Reshaping a nanobody against a candidate ThiS protein

The starting design is a 126-residue nanobody set against a candidate ThiS protein from Burkholderiales, which it meets with all three CDR loops and a little of its framework.

Target sequence: MIAITLNHERVPLEDGATLASLIASLPEAPAALATAVNGDFVPRARRPEVVLRDGDAVMTFEPITGG

Starting nanobody: QVQLVESGGGLVQPGGSLRLSCAASGSTSGVFYRGWYRQAPGKQRELVAHIHNNGNLLYADSVKGRFTISRDNAKNTVYLQMNSLKPEDTAVYYCNELKFSFGSGDNYYGTGTTSWGQGTQVTVSS

Predicted starting complex, target first:
Amino acid sequence: MIAITLNHERVPLEDGATLASLIASLPEAPAALATAVNGDFVPRARRPEVVLRDGDAVMTFEPITGG
Amino acid sequence: QVQLVESGGGLVQPGGSLRLSCAASGSTSGVFYRGWYRQAPGKQRELVAHIHNNGNLLYADSVKGRFTISRDNAKNTVYLQMNSLKPEDTAVYYCNELKFSFGSGDNYYGTGTTSWGQGTQVTVSS
Repeated sequence: MIAITLNHERVPLEDGATLASLIASLPEAPAALATAVNGDFVPRARRPEVVLRDGDAVMTFEPITGG
Repeated sequence: QVQLVESGGGLVQPGGSLRLSCAASGSTSGVFYRGWYRQAPGKQRELVAHIHNNGNLLYADSVKGRFTISRDNAKNTVYLQMNSLKPEDTAVYYCNELKFSFGSGDNYYGTGTTSWGQGTQVTVSS
């Protein structure tokens, strides 16, 4: 079991949780959500490849495609 | 604002059972998870179980097979059924809730809020 932060809130997760599984579990989240892990942008297509680790900082924000 | 009230704690012999309840007042909008944590004397607070908004469950390894988390949405209440209790289960049990509200902001998109109950004592002793 690990604990990460999501937008500064502590979130416990099972070992092996991915960024994709975390984002999919969010209530009522917009589909065009952008994500970063420890300050590094992670494209939607790479989220399943990112295995979260204890202490990771996950941030969500509006997509940066327009500017 | 959300208030969380735990009940059902008490003194029980090893091998016994208890059922904890956590009633929430206020809106259920945006709930990400509700769960149970516990803190034994001299130890850090640790996760026991939580139930996500999508119904997925997470248990600490030390309670798997003995404890069951469930919810009743009509009563806005989460339960922890604790079976086969051991002395090492002795702790103050806290209910919690994490909500997210999504919208644009200066620093990020989506605001989380964590709420805690006051705790209920569970003591497992001969």

Numbering runs sequentially along each chain, without an antibody scheme. The binder's F32, F100 and F102 gather around the target's L26, while its L47, H50 and L58 surround the target's P12. CDR3 adds hydrogen bonds to target N7, E9 and T60. Every structure and outcome here is a computed estimate, and none has been measured. Each candidate makes replacements in the baseline, the best nanobody so far, and is compared with it.

The first candidate combines H52Y in CDR2 with F100Y in CDR3 and is predicted to bind more tightly. Where H52 had no steady contact, Y52 lies against target L13 and hydrogen bonds to the backbone of P12. Y100 keeps the phenylalanine's contacts with target L6 and L26, reaches P27, and hydrogen bonds to N7 and the L6 backbone. Tyrosine offers both a greasy ring and a polar tip, which plausibly suits both sites, though the credit cannot be divided. Both replacements enter the baseline.

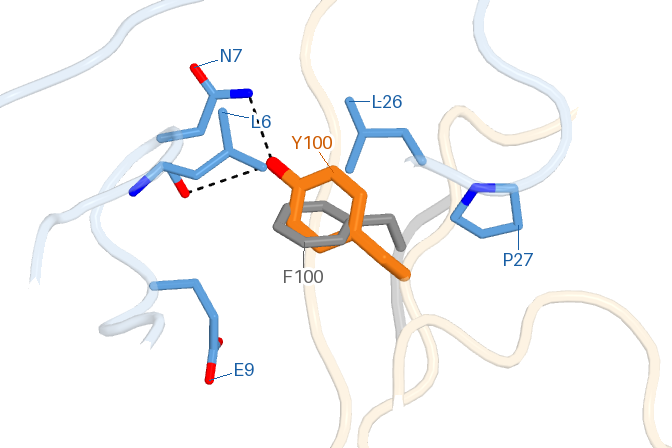
F100Y beside target L6, N7, L26 and P27, with the old side chain gray, the new one orange and target residues blue. Only one of the repeated predictions is pictured each time, with dashes for its possible hydrogen bonds; some don't hold up in repeat predictions, and the text doesn't count them.

With F102Y and G110E in CDR3, computed binding goes down sharply. F102 touched target L26, A29, P30 and L33. The tyrosine gains E28 and a hydrogen bond to the A29 backbone but leaves both leucines, perhaps a poor trade. Position 110 only grazes target N7 either way, although losing glycine could strain the loop. Neither is kept.

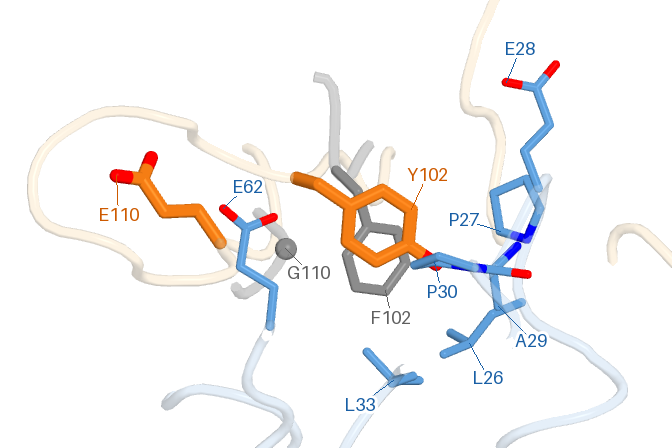
F102Y and G110E with target L26, E28, A29, P30 and L33.

Y33H in CDR1 and L58I in CDR2 give a candidate that is far inferior by the score, so the baseline stands. Position 33 is marginal before and after. Isoleucine retains the leucine's contacts with target M1, L13 and E14 but misses P12. Side-chain shape may matter here, though either replacement could be responsible.

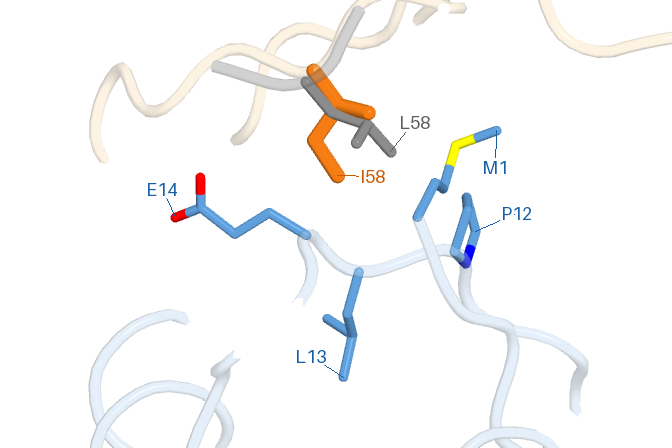
L58I with target M1, P12, L13 and E14.

F32T, in CDR1, is predicted to destabilize the complex greatly and is dropped. The phenylalanine spanned target V11, S25, L26 and P27, whereas threonine reaches only S25 and L26. The binder's Y100 also loses target P27. A small, polar side chain probably leaves this largely hydrophobic patch underfilled.

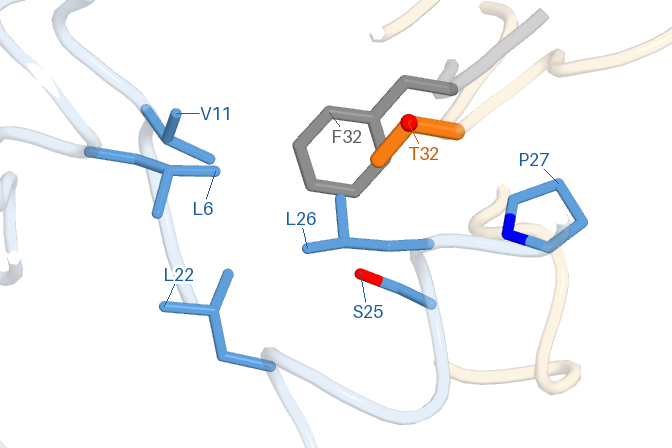
F32T with target V11, S25, L26 and P27.

The CDR3 pair Y109G and T111S is expected to make a stronger binder. Y109 rested against target N7, and the glycine forms a backbone hydrogen bond to it instead. Position 111 has no steady contact in either form, but the binder's N107 gains a backbone-to-backbone bond with target E62. A more flexible loop may settle more easily against the target. The baseline adopts both.

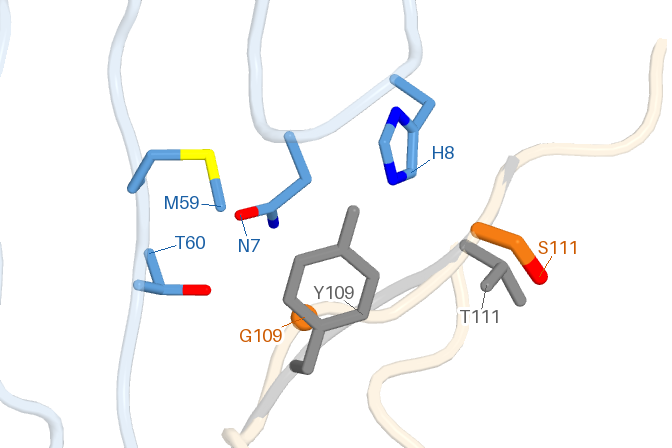
Y109G and T111S with target N7, H8, M59 and T60.

Y100D with F102W, again in CDR3, is predicted to bind far more weakly and is set aside. The model cannot place this candidate reliably, so its contacts are unknown. Aspartate puts a charge where a ring covered target L6, L26 and P27, and tryptophan may be too bulky beside P30 and L33, but these are guesses.

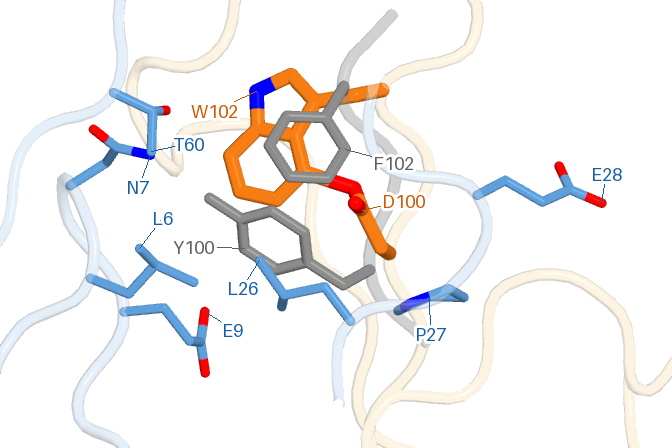
Y100D and F102W laid onto the earlier design's pose, with target L6, N7, L26 and P27.

When F32K is joined by N53R in CDR2, computed binding drops steeply, and neither is retained. Here too the binding arrangement is uncertain. N53 only brushed target S25, L26 and P27, while F32 sat firmly against them. Bringing positive charges to that mostly nonpolar surface is a plausible cause.

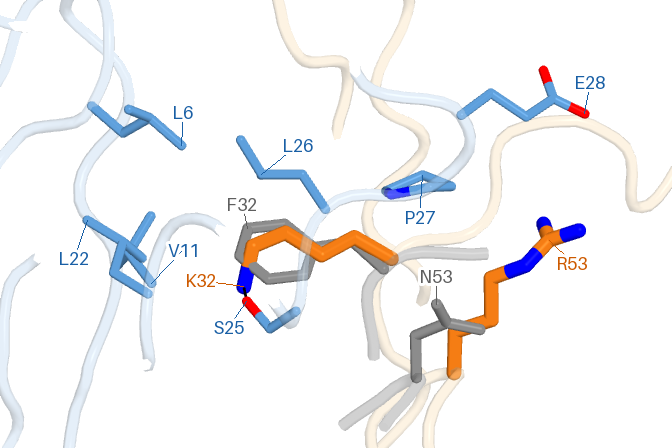
F32K and N53R with target V11, S25, L26 and P27.

Y100P alone is expected to be a much weaker binder and goes no further. Proline keeps target P27 but gives up L6, L26 and the hydrogen bond to N7. Contacts also shift in all three loops, suggesting that the tyrosine helps position the whole interface, or that proline distorts CDR3.

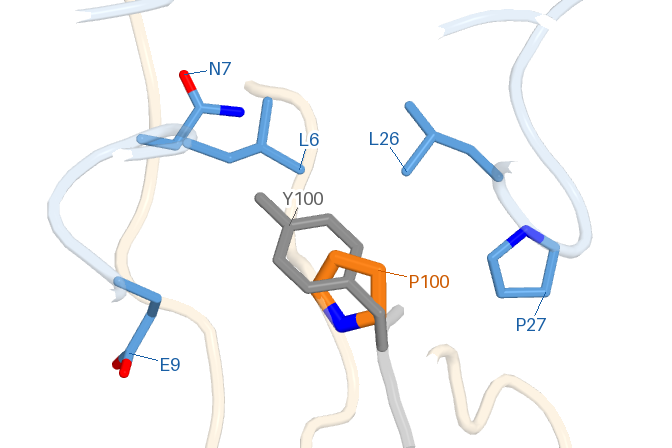
Y100P with target L6, N7, L26 and P27.

Combining F32W with G112S in CDR3 proves inferior by the score, leaving the baseline unchanged. Tryptophan keeps the old contacts and adds target L6, L22 and a hydrogen bond to S25. Serine hydrogen bonds to target E9, which glycine merely skimmed, while the binder's L98 loses touch with E9. The interface looks richer, so the contacts do not explain the decline.

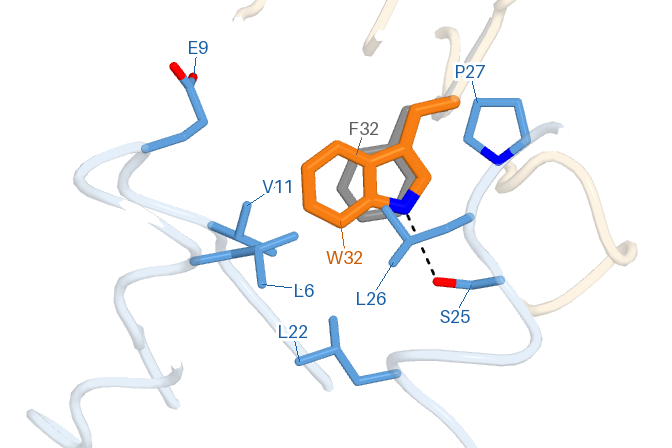
F32W with target L6, V11, L22, S25, L26 and P27.

Y52L is predicted to destabilize the complex severely, so tyrosine stays. Leucine loses target L13 and the hydrogen bond to the P12 backbone, leaving a faint contact with S25. This single replacement suggests that the position needs tyrosine's reach and hydroxyl, more than hydrophobicity alone.

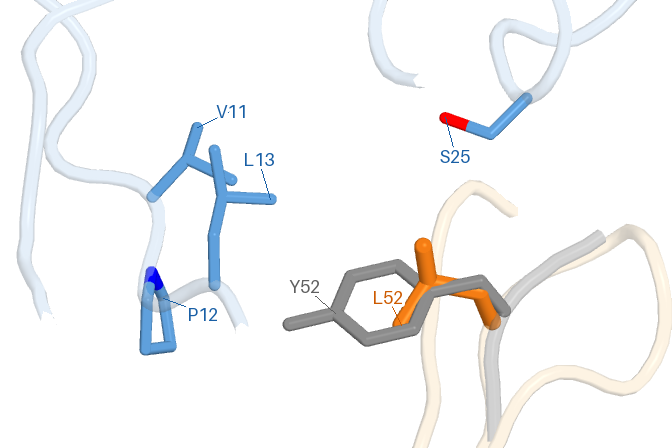
Y52L with target P12, L13 and S25.

G30H and Y33W in CDR1 leave computed binding about level. Glycine hardly met target P27, whereas histidine touches E28 and hydrogen bonds to it. Tryptophan turns a glancing contact into packing against target V11 and P12, while the binder's Y52 loses L13. Gains and losses may cancel, and neither replacement is taken up.

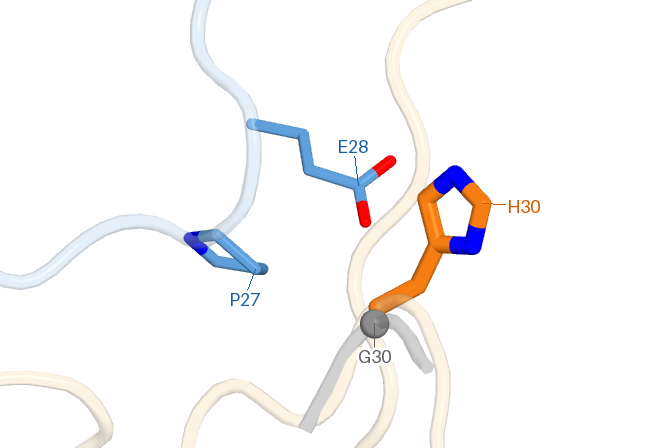
G30H with target P27 and E28.

L58R together with Y108F in CDR3 is expected to be a far weaker binder and is discarded. No dependable pose emerges. L58 covered target M1, P12, L13 and E14, and Y108 lay among P30, L33, F61, E62 and P63 with a backbone hydrogen bond to T60. Arginine adds charge and phenylalanine removes a hydroxyl, but their effects cannot be separated.

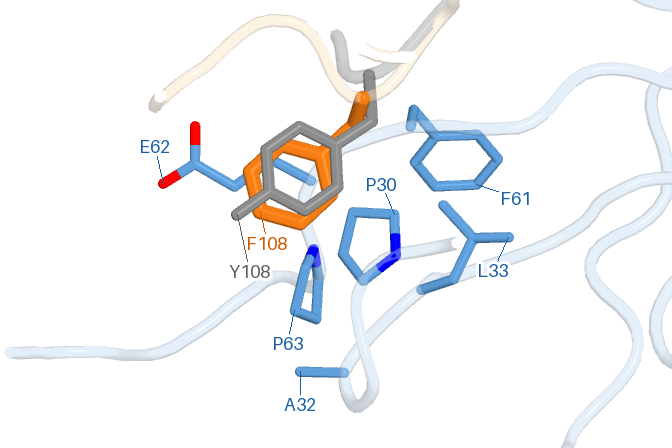
Y108F with target P30, L33, F61, E62 and P63.

N107G, in CDR3, is about equal by the score, so asparagine remains. The hydrogen bond to target E62 joins backbone to backbone and survives, which likely explains why the side chain matters so little.

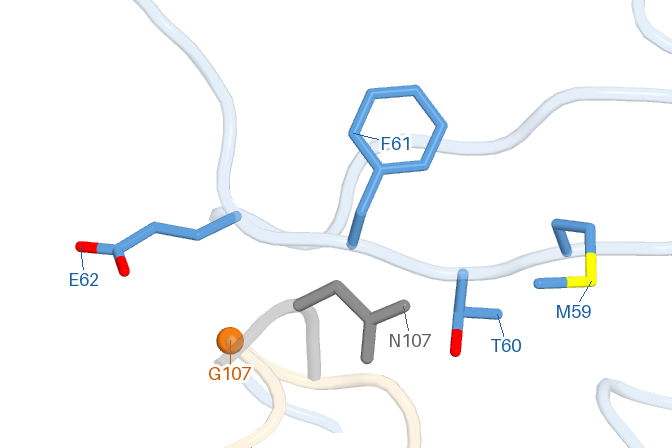
N107G with target T60, F61 and E62.

L98R, near the base of CDR3, is predicted to stabilize the complex and joins the baseline. Leucine simply leaned against target E9. Arginine forms a salt bridge with it and hydrogen bonds to the R10 backbone, and the binder's G112 gains a backbone bond to E9, though G109 loses its bond to N7. Pairing the acid with a positive charge is the likely benefit.

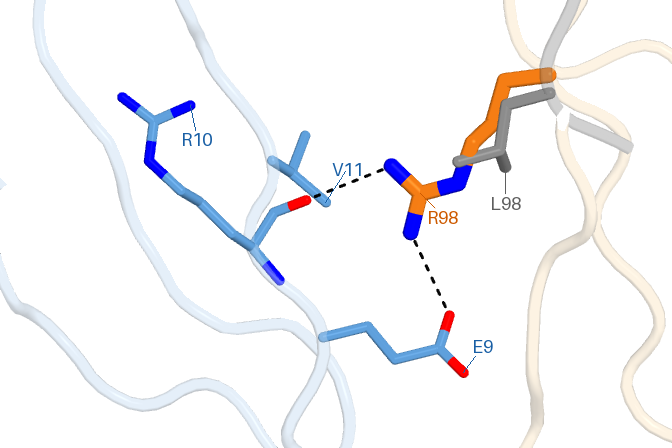
L98R with target E9, R10 and V11.

Tried on this updated baseline, N107G leaves computed binding essentially unchanged and is not kept. The bond to target E62 persists. The binder's Y108 loses target P30, L33 and its bond to T60, while G109 bonds to the T60 backbone instead, so this stretch seems to tolerate some rearrangement.

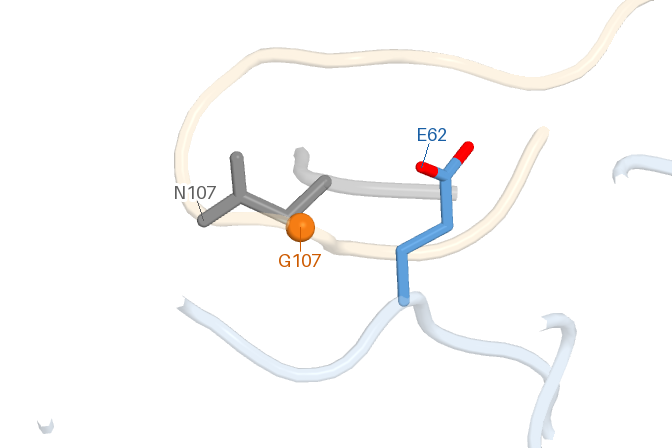
N107G with target E62.

Y52L paired with S104T in CDR3 is predicted to bind much more weakly, and the baseline holds. Position 104 has no steady contact before or after. Leucine keeps target S25 but again forfeits L13 and the bond to P12, so it is the likelier cause, given its earlier result alone.

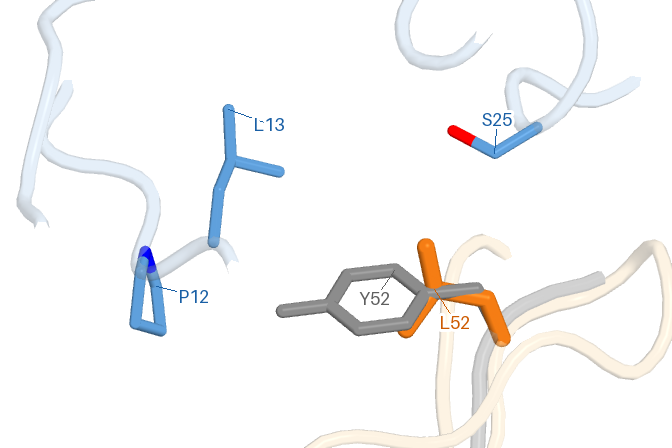
Y52L with target P12, L13 and S25.

G30Y is expected to bind about as well as the baseline and is passed over. The ring reaches target E28, where glycine only skirted P27. As with histidine, extra contact at this edge appears to add little.

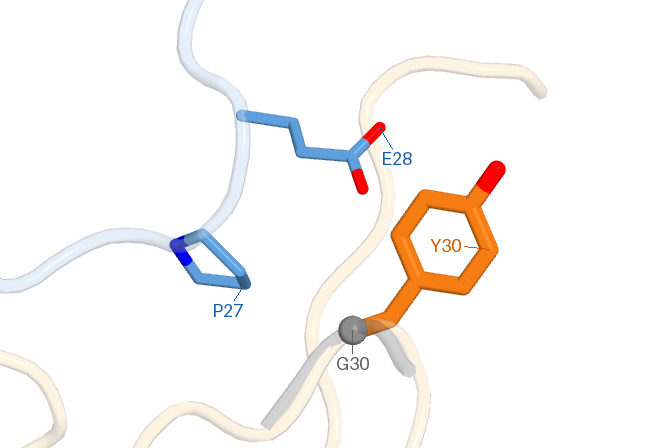
G30Y with target P27 and E28.

N54E, in CDR2, makes no real difference to computed binding, so it is left out. Both side chains rest against target A24 and S25, and the new charge finds no salt bridge partner.

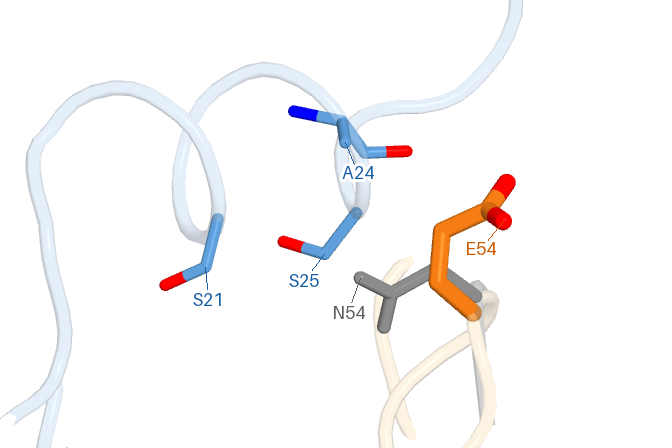
N54E with target S21, A24 and S25.

The best design overall carries H52Y, L98R, F100Y, Y109G and T111S. It is predicted to bind far more tightly than the start, with a confidently modelled interface.

Final nanobody: QVQLVESGGGLVQPGGSLRLSCAASGSTSGVFYRGWYRQAPGKQRELVAHIYNNGNLLYADSVKGRFTISRDNAKNTVYLQMNSLKPEDTAVYYCNERKYSFGSGDNYGGSGTTSWGQGTQVTVSS

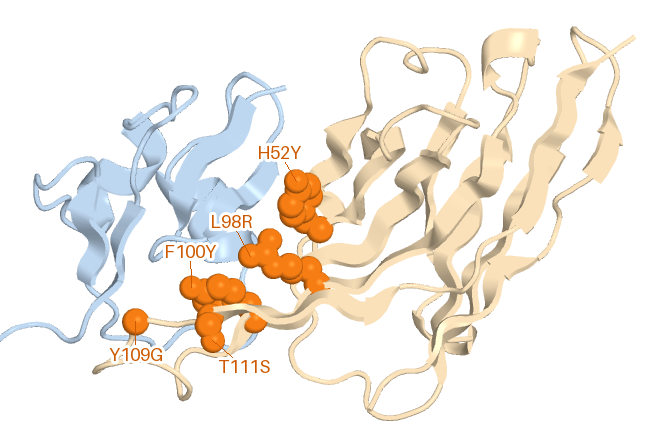
The whole final complex, with the target pale blue, the binder pale orange and side chains that differ from the start as orange spheres.

The predictions favor aromatic cover around the target's L26, supplied by binder F32, Y100 and F102, with Y108 alongside at target P30 and F61. They favor tyrosines at binder positions 52 and 100, where ring contacts come with hydrogen bonds to target P12 and N7, and arginine at 98 facing target E9. Leucine at binder position 58 and a small residue at 109 look worth keeping, though their evidence comes from paired replacements. Binder positions 30, 54 and 107 tolerate the changes tried. The predictions argue against shrinking the rings at 32, 52 or 100 and, less certainly, against putting charges on the hydrophobic patches or adding bulk just to collect contacts.